User: The target is a 4-fold beta flower domain-containing protein from the Patescibacteria group.

Target sequence: MEEIDVIYNRYGTPMLRLLEDGRLVSFTGKSIGFIKESNLFNYSGEYCGWFENGIMRDQNGHCVGFGENASDFPAPFFPFKQFKPFPGFVEFEPFRPFTGFIPFKPLKTFSWSEKDPISLFFK

Starting nanobody, numbered sequentially: QVQLQESGGGLVQPGGSLRLSCAASGSISSLLSMGWYRQPPGKQREWVATIFDDGTTVYADSVKGRFAISRDNAKNTVYLQMNDLKPEDTAVYYCNAISKRGSSWGQGTQVTVSS

Here is the predicted structure of the unmutated complex.
Amino acid sequence: MEEIDVIYNRYGTPMLRLLEDGRLVSFTGKSIGFIKESNLFNYSGEYCGWFENGIMRDQNGHCVGFGENASDFPAPFFPFKQFKPFPGFVEFEPFRPFTGFIPFKPLKTFSWSEKDPISLFFK
Amino acid sequence: QVQLQESGGGLVQPGGSLRLSCAASGSISSLLSMGWYRQPPGKQREWVATIFDDGTTVYADSVKGRFAISRDNAKNTVYLQMNDLKPEDTAVYYCNAISKRGSSWGQGTQVTVSS
């Protein structure tokens, strides 16, 4: 399973790996959430936000994290990316639930969310 | 289905400690994770900490370094050790379990931090 992006928090810490199957996994290999089209869901099937042009956003349009080649706008200032740890063994994926309601997307902001790329999925 | 029972809540002074327990019963072999949420007075429920089936733990920033989640597999019980408690930690604390079929919730236990 190939890594296609890495999501960094507001401090430049690598938090999640985006895999080619749409899974968002921690660097220890735990399945935290998944992307369906541009929309982000947890394993309870709840909508958590979206990922567009390399930026992960919460339901208020605030930036939660940024990818390797983030280009979305508006956006806050991005820090230097810290070193990625060596990734752990990726677990077999839990069953993906039916996904819930997707609300209208809010306006994007220049602000950082209070959520980080992992905590976004724990509603 | 998974049934959850919390205990260990109470009144404590700022700087004090409490340990919450959550005993799980029922279809527990399919659990993916267990965790704690809290609902402060007049606020929305917020995530506190999660322990996964392999023992990996994750914490909300507001509790890192003060709270520790752990599990006793023999007792099917998850604990939340809460140290250096502050008035803002006052809330009803809910145990949560995620399985392949969805989530289960306990009834909650009140924690009050007051001088």
């Amino acid at each position: 399973m190939e890594e296609i992006d890495v999501i960094y928090n507001r401090y430049g810490t690598p938090m999640l790996r985006l895999l080619e199957d749409g899974r968002l996994v921690s660097f220890t290999g735990k399945s935290i959430g998944f992307i369906k089209e541009s929309n982000l869901f947890n394993y309870s099937g709840e909508y958590c936000g979206w990922f567009e042009n390399g930026i992960m956003r919460d339901q208020n349009g605030h930036c939660v994290g940024f990818g390797e080649n983030a280009s979305d706008f508006p956006a806050p200032f991005f820090p230097f990316k810290q070193f990625k740890p060596f990734p752990g063994f990726v677990e077999f994926e839990p069953f993906r639930p039916f996904t819930g309601f997707i609300p209208f997307k809010p306006l994007k902001t220049f602000s950082w969310s209070e959520k980080d790329p992992i905590s976004l999925f724990f509603k | 289905q998974v049934q959850l029972q919390e205990s260990g809540g109470g009144l404590v002074q700022p700087g004090g400690s409490l340990r919450l327990s959550c005993a799980a019963s029922g279809s527990i072999s399919s659990l993916l994770s267990m965790g704690w949420y809290r609902q402060p007075p007049g606020k929305q429920r917020e995530w506190v900490a999660t322990i996964f089936d392999d023992g990996t733990t994750v914490y909300a920033d507001s509790v890192k370094g003060r709270f520790a989640i752990s599990r006793d597999n023999a007792k099917n019980t998850v604990y939340l050790q809460m140290n250096d408690l502050k008035p803002e930690d006052t809330a009803v604390y809910y145990c949560n379990a995620i399985s392949k079929r969805g989530s289960s919730w306990g009834q909650g236990t009140q924690v009050t931090v007051s001088s």

Advisor: All structures and binding outcomes here are computed predictions, with no measurements behind them.

User: Binder Leu32 rests on target Pro94, binder Ile98 grazes target Ser44, and binder Lys100 and Ser103 have no lasting contacts. Do L32F, I98L, K100R and S103T together weaken the interaction?

Advisor: No, the predicted interaction tightens greatly, and this design becomes the running best. In CDR1, Phe32 lies against target Glu91, Glu93 and Pro94. In CDR3, Leu98 meets target Tyr43 and Pro94, Arg100 rests on target Phe95 with a hydrogen bond between their backbones, and Thr103 hydrogen-bonds to target Ser44. Binder Asp54 also gains a salt bridge to target Lys30. Fuller coverage of these loops probably helps, though no single substitution can be credited.

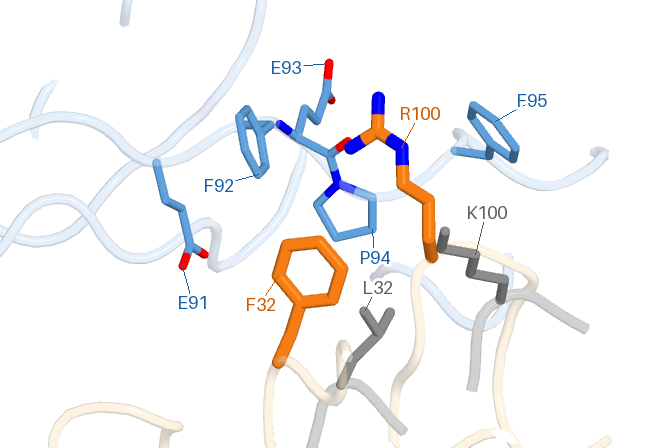
L32F and K100R beside target Glu91 through Phe95, with old side chains gray, new ones orange and target residues blue. Only one of the repeated predictions is pictured each time, with dashes for its possible hydrogen bonds; a bond that most other predictions lack is treated as absent in the text.

User: Binder Phe32 covers target Glu91, Glu93 and Pro94. Does F32N hurt binding?

Advisor: Yes, it hurts predicted binding badly. The asparagine hydrogen-bonds to target Glu91 but gives up the ring's packing. One polar contact seems a poor exchange for a broad surface against proline and the glutamates' carbon atoms.

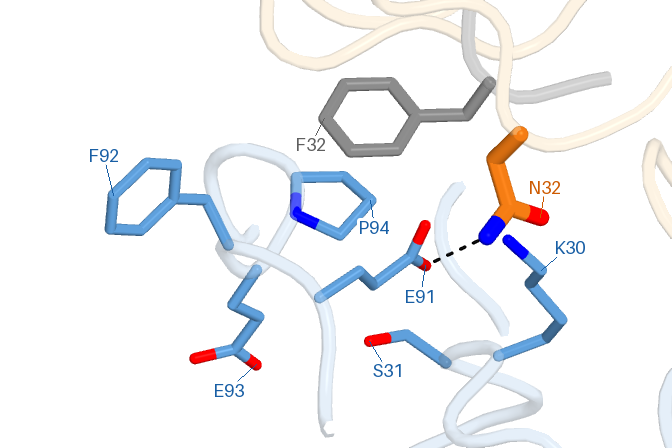
F32N near target Lys30, Ser31 and Glu91 through Pro94.

User: In CDR2, Thr50 rests on target Phe122, and Val58 brushes target Ile118 and Phe122. Imagine a design differing from the running best only by T50W and V58W. How would its affinity compare?

Advisor: Its predicted affinity is far lower. The binder cannot be placed reliably, so the new contacts are unknown. Two bulky indoles may crowd this patch, though either could be responsible.

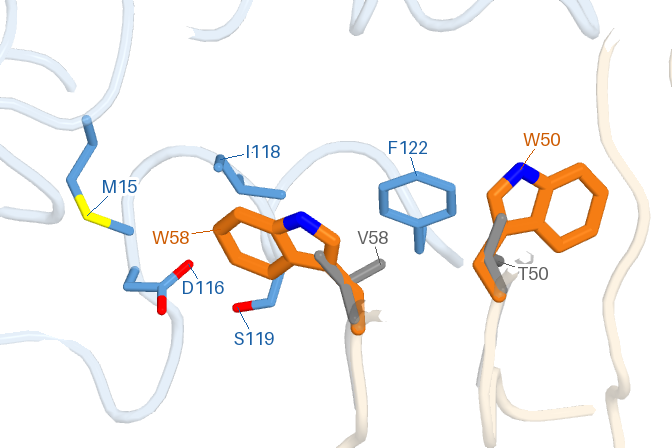
T50W and V58W overlaid on the earlier pose, near target Ile118, Ser119 and Phe122.

User: Binder Leu98 sits against target Tyr43 and Pro94. Does L98Y weaken the interaction?

Advisor: Yes, the modelled interaction weakens sharply, with no dependable binding arrangement. Tyrosine is longer, more rigid and polar at its tip, so it may not fit a space that suits leucine.

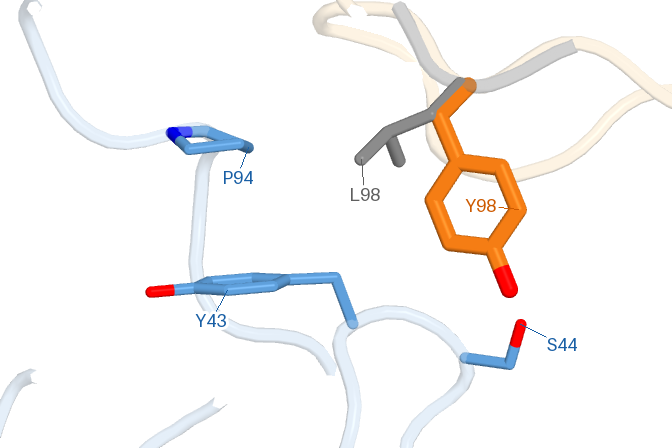
L98Y overlaid on the earlier pose, with target Tyr43, Ser44 and Pro94.

User: Does F32I, replacing the binder's ring on target Glu91, Glu93 and Pro94, hurt binding?

Advisor: Yes, predicted binding suffers greatly. The binder shifts, bringing the isoleucine against target Tyr43, and CDR3 loses its hydrogen bonds to target Phe95 and Ser44. Hydrophobicity alone appears insufficient here; the flat ring may help set the binder's orientation.

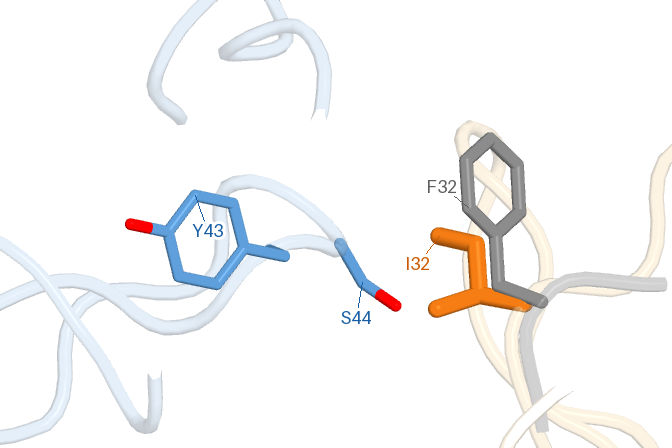
F32I with the two binders superimposed, beside target Tyr43 and Ser44.

User: Binder Ser99 grazes target Pro94, and binder Thr103 hydrogen-bonds to target Ser44. Picture the running best with only S99G and T103F added. How would affinity compare?

Advisor: Predicted affinity is comparable, and neither substitution is kept. Binder Phe103 lies against target Tyr43 and Ser44, and binder Arg101 reaches target Phe95. Binder Asp54 trades its salt bridge with target Lys30 for a hydrogen bond to target Thr28. New packing may offset the lost polar contacts.

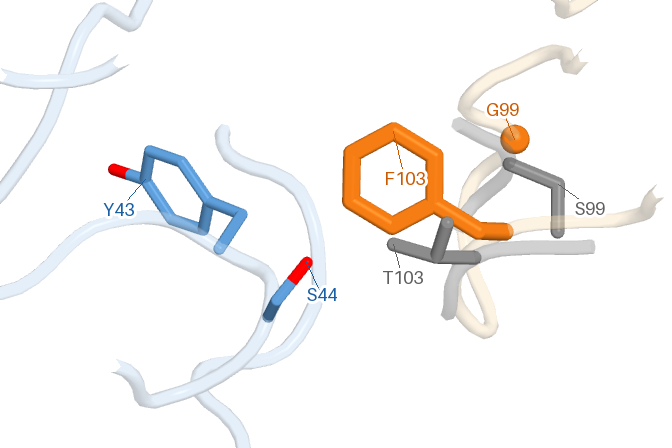
S99G and T103F near target Tyr43 and Ser44.

User: Ser33, in CDR1, makes no consistent target contact. Does S33Y weaken the interaction?

Advisor: No, the interaction is predicted to tighten, and S33Y joins the running best. The tyrosine reaches target Phe122, which serine is presumably too short to do. As the only substitution, it earns the credit, probably by burying more of that nonpolar ring.

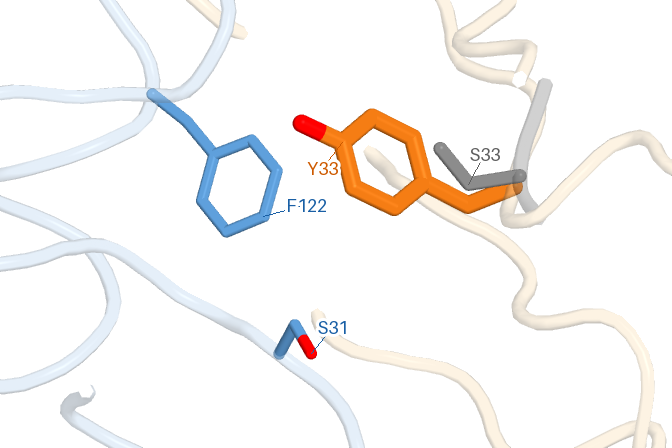
S33Y with target Ser31 and Phe122.

User: Binder Arg100 lies against target Phe95, and their backbones share a hydrogen bond. Does R100N hurt binding?

Advisor: No, predicted binding is essentially unchanged, and arginine stays. The asparagine only brushes target Phe95, without the hydrogen bond. This suggests that those contacts contribute little, however useful they look.

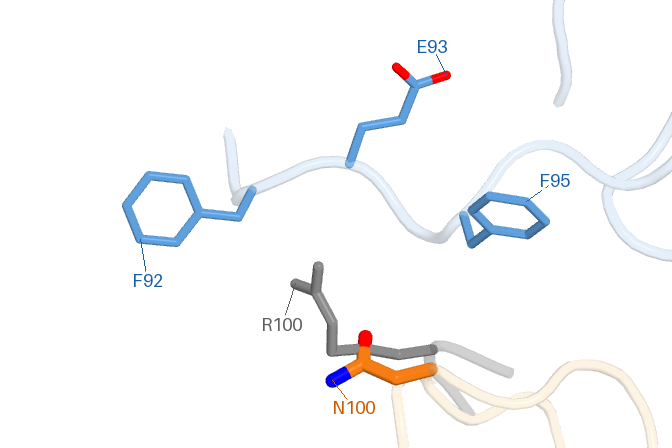
R100N beside target Phe92, Glu93 and Phe95.

User: Binder Asp53 forms a salt bridge with target Lys30 but sits near the like-charged target Glu91. Binder Phe32 covers target Glu91, Glu93 and Pro94, while binder Arg100 and Thr103 hydrogen-bond to target Phe95 and Ser44, respectively. Imagine adding F32I, D53W, R100Q and T103L. How would affinity compare?

Advisor: Predicted affinity is lower than for the running best. The isoleucine keeps only target Pro94, which binder Leu98 loses, and the tryptophan finds no steady partner. The glutamine meets target Pro94 and Phe95, hydrogen-bonding to the latter's backbone, and binder Leu103 rests on target Ser44. F32I is a plausible cause, given its effect alone, but the others may contribute.

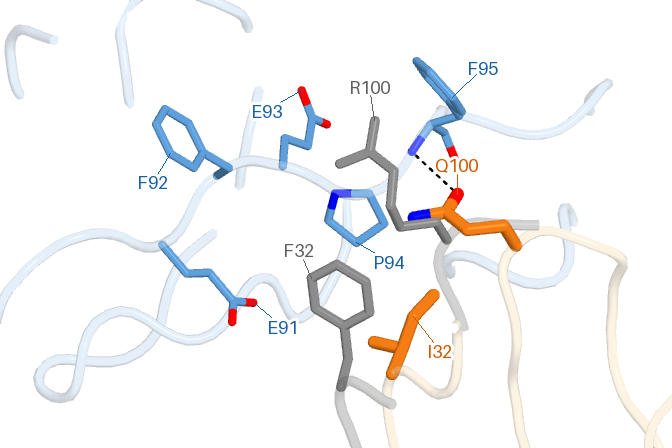
R100Q and F32I along target Glu91 through Phe95.

User: Do F32M and D53N, replacing that same binder ring and the partner of target Lys30, weaken the interaction?

Advisor: Yes, the computed interaction weakens. The methionine touches target Tyr43 and Pro94, while the asparagine makes no lasting contact. Binder Leu98 loses target Pro94, and the backbone hydrogen bond to target Phe95 disappears. A flexible chain may be a poor stand-in for the ring, although the two substitutions' effects cannot be separated.

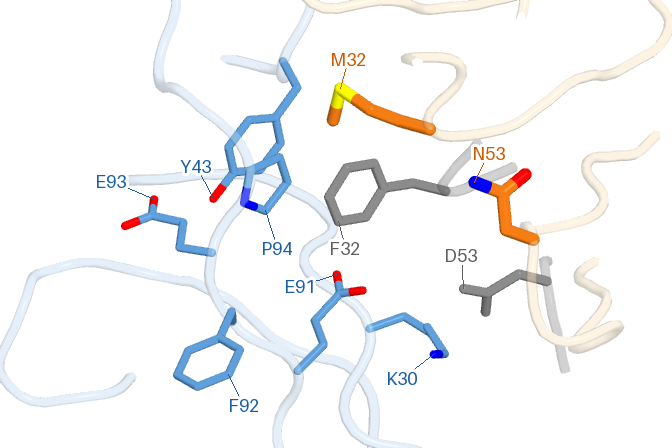
F32M and D53N near target Lys30, Tyr43, Glu91 and Pro94.

User: Binder Asp53 pairs with target Lys30 near target Glu91, and binder Ser99 skims target Pro94. Imagine changing the running best only by D53S and S99F. How would affinity compare?

Advisor: Predicted affinity is higher, and both substitutions carry forward. Binder Ser53 hydrogen-bonds to target Lys30, binder Phe99 still only skims target Pro94, and binder Thr103 now rests on target Ser44 without a hydrogen bond. Serine may relieve repulsion from target Glu91 while holding the lysine, which tryptophan and asparagine fail to engage. A contribution from S99F remains possible.

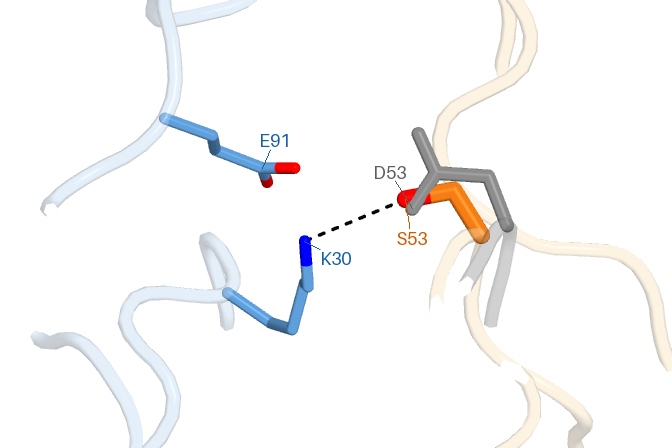
D53S with target Lys30 and Glu91.

User: Binder Phe32 now spans target Glu91 through Pro94, and binder Leu98 meets target Tyr43 and Pro94. Binder Arg100 and Thr103 touch target Phe95 and Ser44, respectively. Do F32L, L98I, R100K and T103S hurt binding?

Advisor: Yes, restoring these starting residues hurts predicted binding severely and leaves the binder's placement uncertain. The later gains apparently cannot compensate. The single substitutions point to binder positions 32 and 98 as likelier causes than position 100.

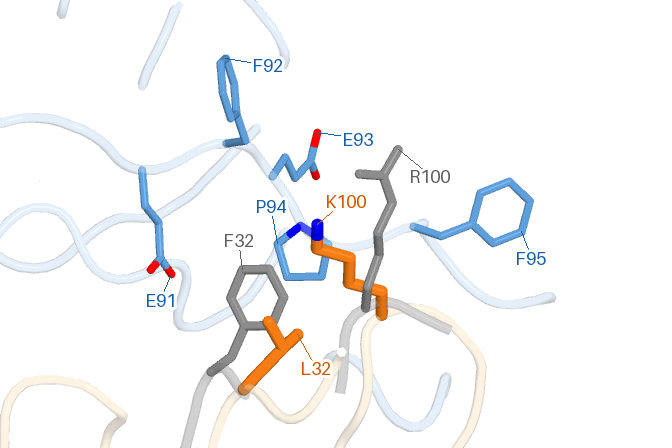
F32L and R100K beside target Glu91 through Phe95.

User: Binder Tyr33, Thr50 and Phe52 all touch target Phe122, and binder Phe52 also meets target Lys30 and Ile32. Do Y33R, T50S and F52Y, together with F32L opposite target Glu91 through Pro94, weaken the interaction?

Advisor: Yes, the predicted interaction is much weaker, and no trustworthy complex emerges to explain it. Disturbing both packing patches at once may be too costly, but the blame cannot be assigned to one substitution.

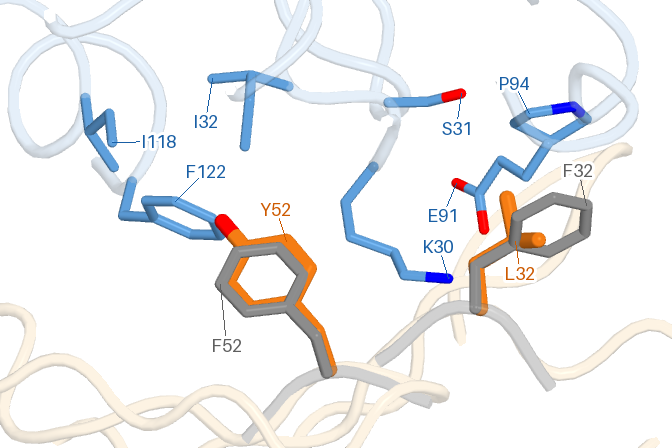
F52Y and F32L overlaid on the earlier pose, near target Lys30, Ile32, Pro94 and Phe122.

User: Binder Leu98 nestles against target Tyr43 and Pro94. Does L98P hurt binding?

Advisor: Yes, modelled binding falls steeply. The binder shifts, the proline only grazes target Tyr43 and Ser44, and binder Phe32 loses target Glu91 through Glu93. Proline's short reach and constrained backbone probably undermine the neighbouring packing as well as its own.

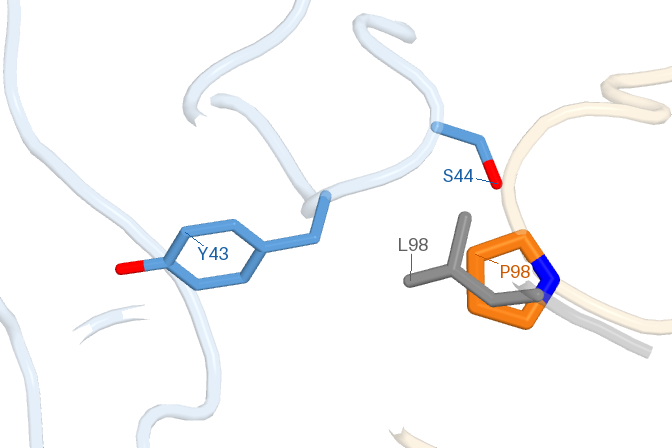
L98P with the two binders superimposed, near target Tyr43 and Ser44.

User: Binder Thr50 touches target Phe122, while binder Asp54 hydrogen-bonds to target Thr28 and leans on target Lys30. Suppose only T50A and D54S are added. How would affinity compare?

Advisor: Expected affinity is far below that of the running best, with no reliable placement. Both side chains shrink, so lost packing, lost polar contacts or both could be responsible.

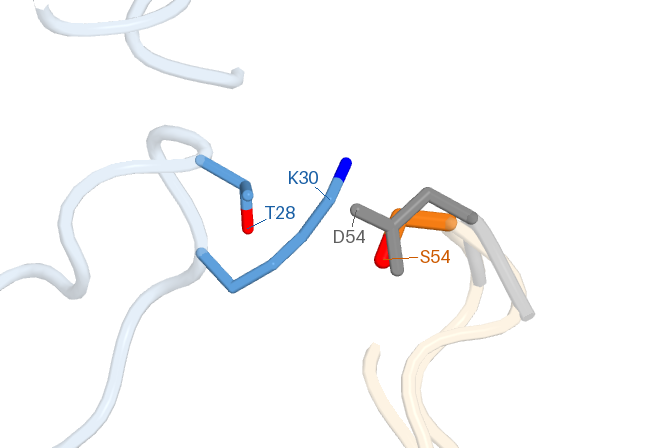
D54S overlaid on the earlier pose, with target Thr28 and Lys30.

User: Phe52, in CDR2, sits among target Lys30, Ile32 and Phe122. Does F52Y alone weaken the interaction?

Advisor: Yes, the predicted interaction weakens greatly, and the new contacts cannot be established. Tyrosine adds just a hydroxyl, which suggests a snug, largely nonpolar site with no room or hydrogen-bond partner for it.

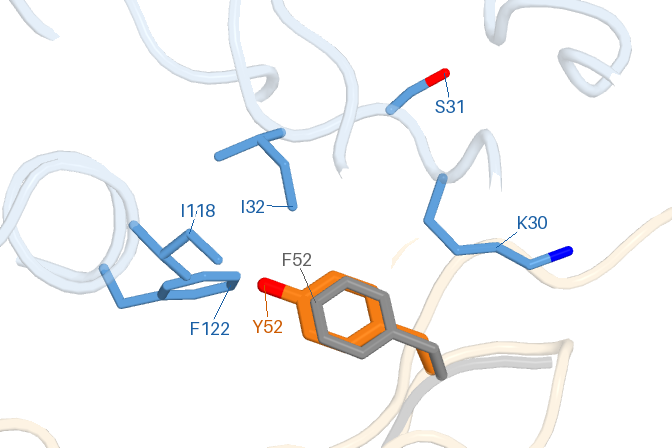
F52Y overlaid on the earlier pose, among target Lys30, Ile32, Ile118 and Phe122.

User: Binder Phe32 lies along target Glu91, Phe92, Glu93 and Pro94. Does F32R hurt binding?

Advisor: Yes, predicted binding is far worse. The arginine settles against target Tyr43 and Pro94 without pairing with either glutamate. The binder shifts, its Phe52 leaves target Ile32 and Phe122, and its Ser53 loses the hydrogen bond to target Lys30. Shape seems to matter more here than opposite charge.

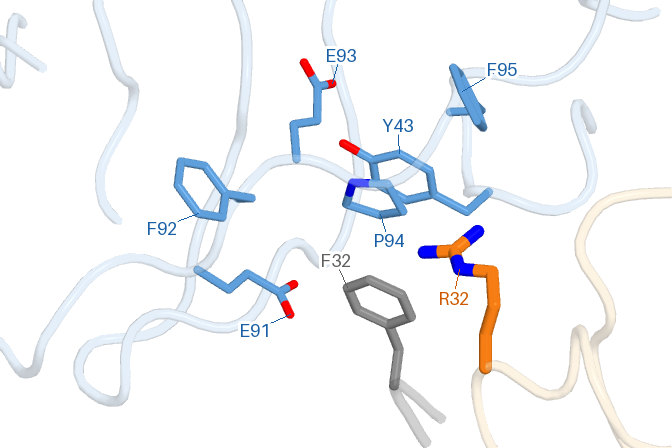
F32R near target Tyr43 and Glu91 through Phe95.

User: Which design is best overall?

Advisor: The design carrying L32F, S33Y, D53S, I98L, S99F, K100R and S103T is predicted to bind far better than the start, with a confidently modelled interface.

Its sequence: QVQLQESGGGLVQPGGSLRLSCAASGSISSLFYMGWYRQPPGKQREWVATIFSDGTTVYADSVKGRFAISRDNAKNTVYLQMNDLKPEDTAVYYCNALFRRGTSWGQGTQVTVSS

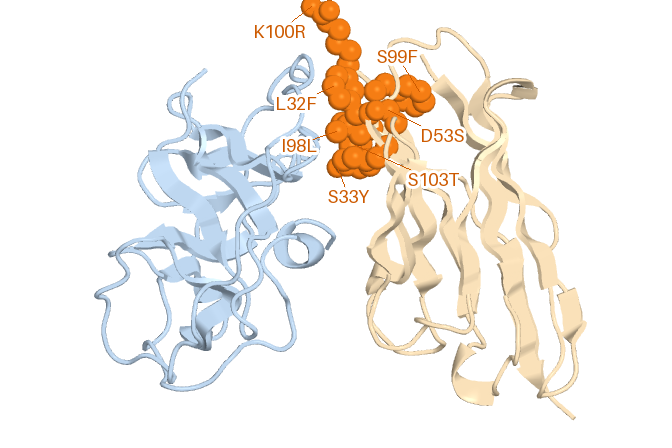
The final complex, with the target pale blue, the binder pale orange and side chains that differ from the start as orange spheres.

User: What does this target want from a binder?

Advisor: The predictions favor closely fitted packing on two patches made mostly of loops. At the first, they favor phenylalanine at binder position 32, lying along target Glu91 through Pro94, and leucine at binder position 98, against target Tyr43 and Pro94.

At the second, binder Tyr33, Thr50, Phe52 and framework Trp47 gather around target Phe122, with binder Tyr37 on neighbouring target Lys123. Beside this cluster, the favored design has small polar residues, binder Ser53 and Asp54, hydrogen-bonding to target Lys30 and Thr28, though neither is examined alone. Binder positions 99, 100 and 103 appear more tolerant.

On the binder, the predictions argue against asparagine, isoleucine or arginine at 32, tyrosine or proline at 98, and even an added hydroxyl at 52. They also disfavor paired tryptophans at 50 and 58, and shrinking 50 and 54 together.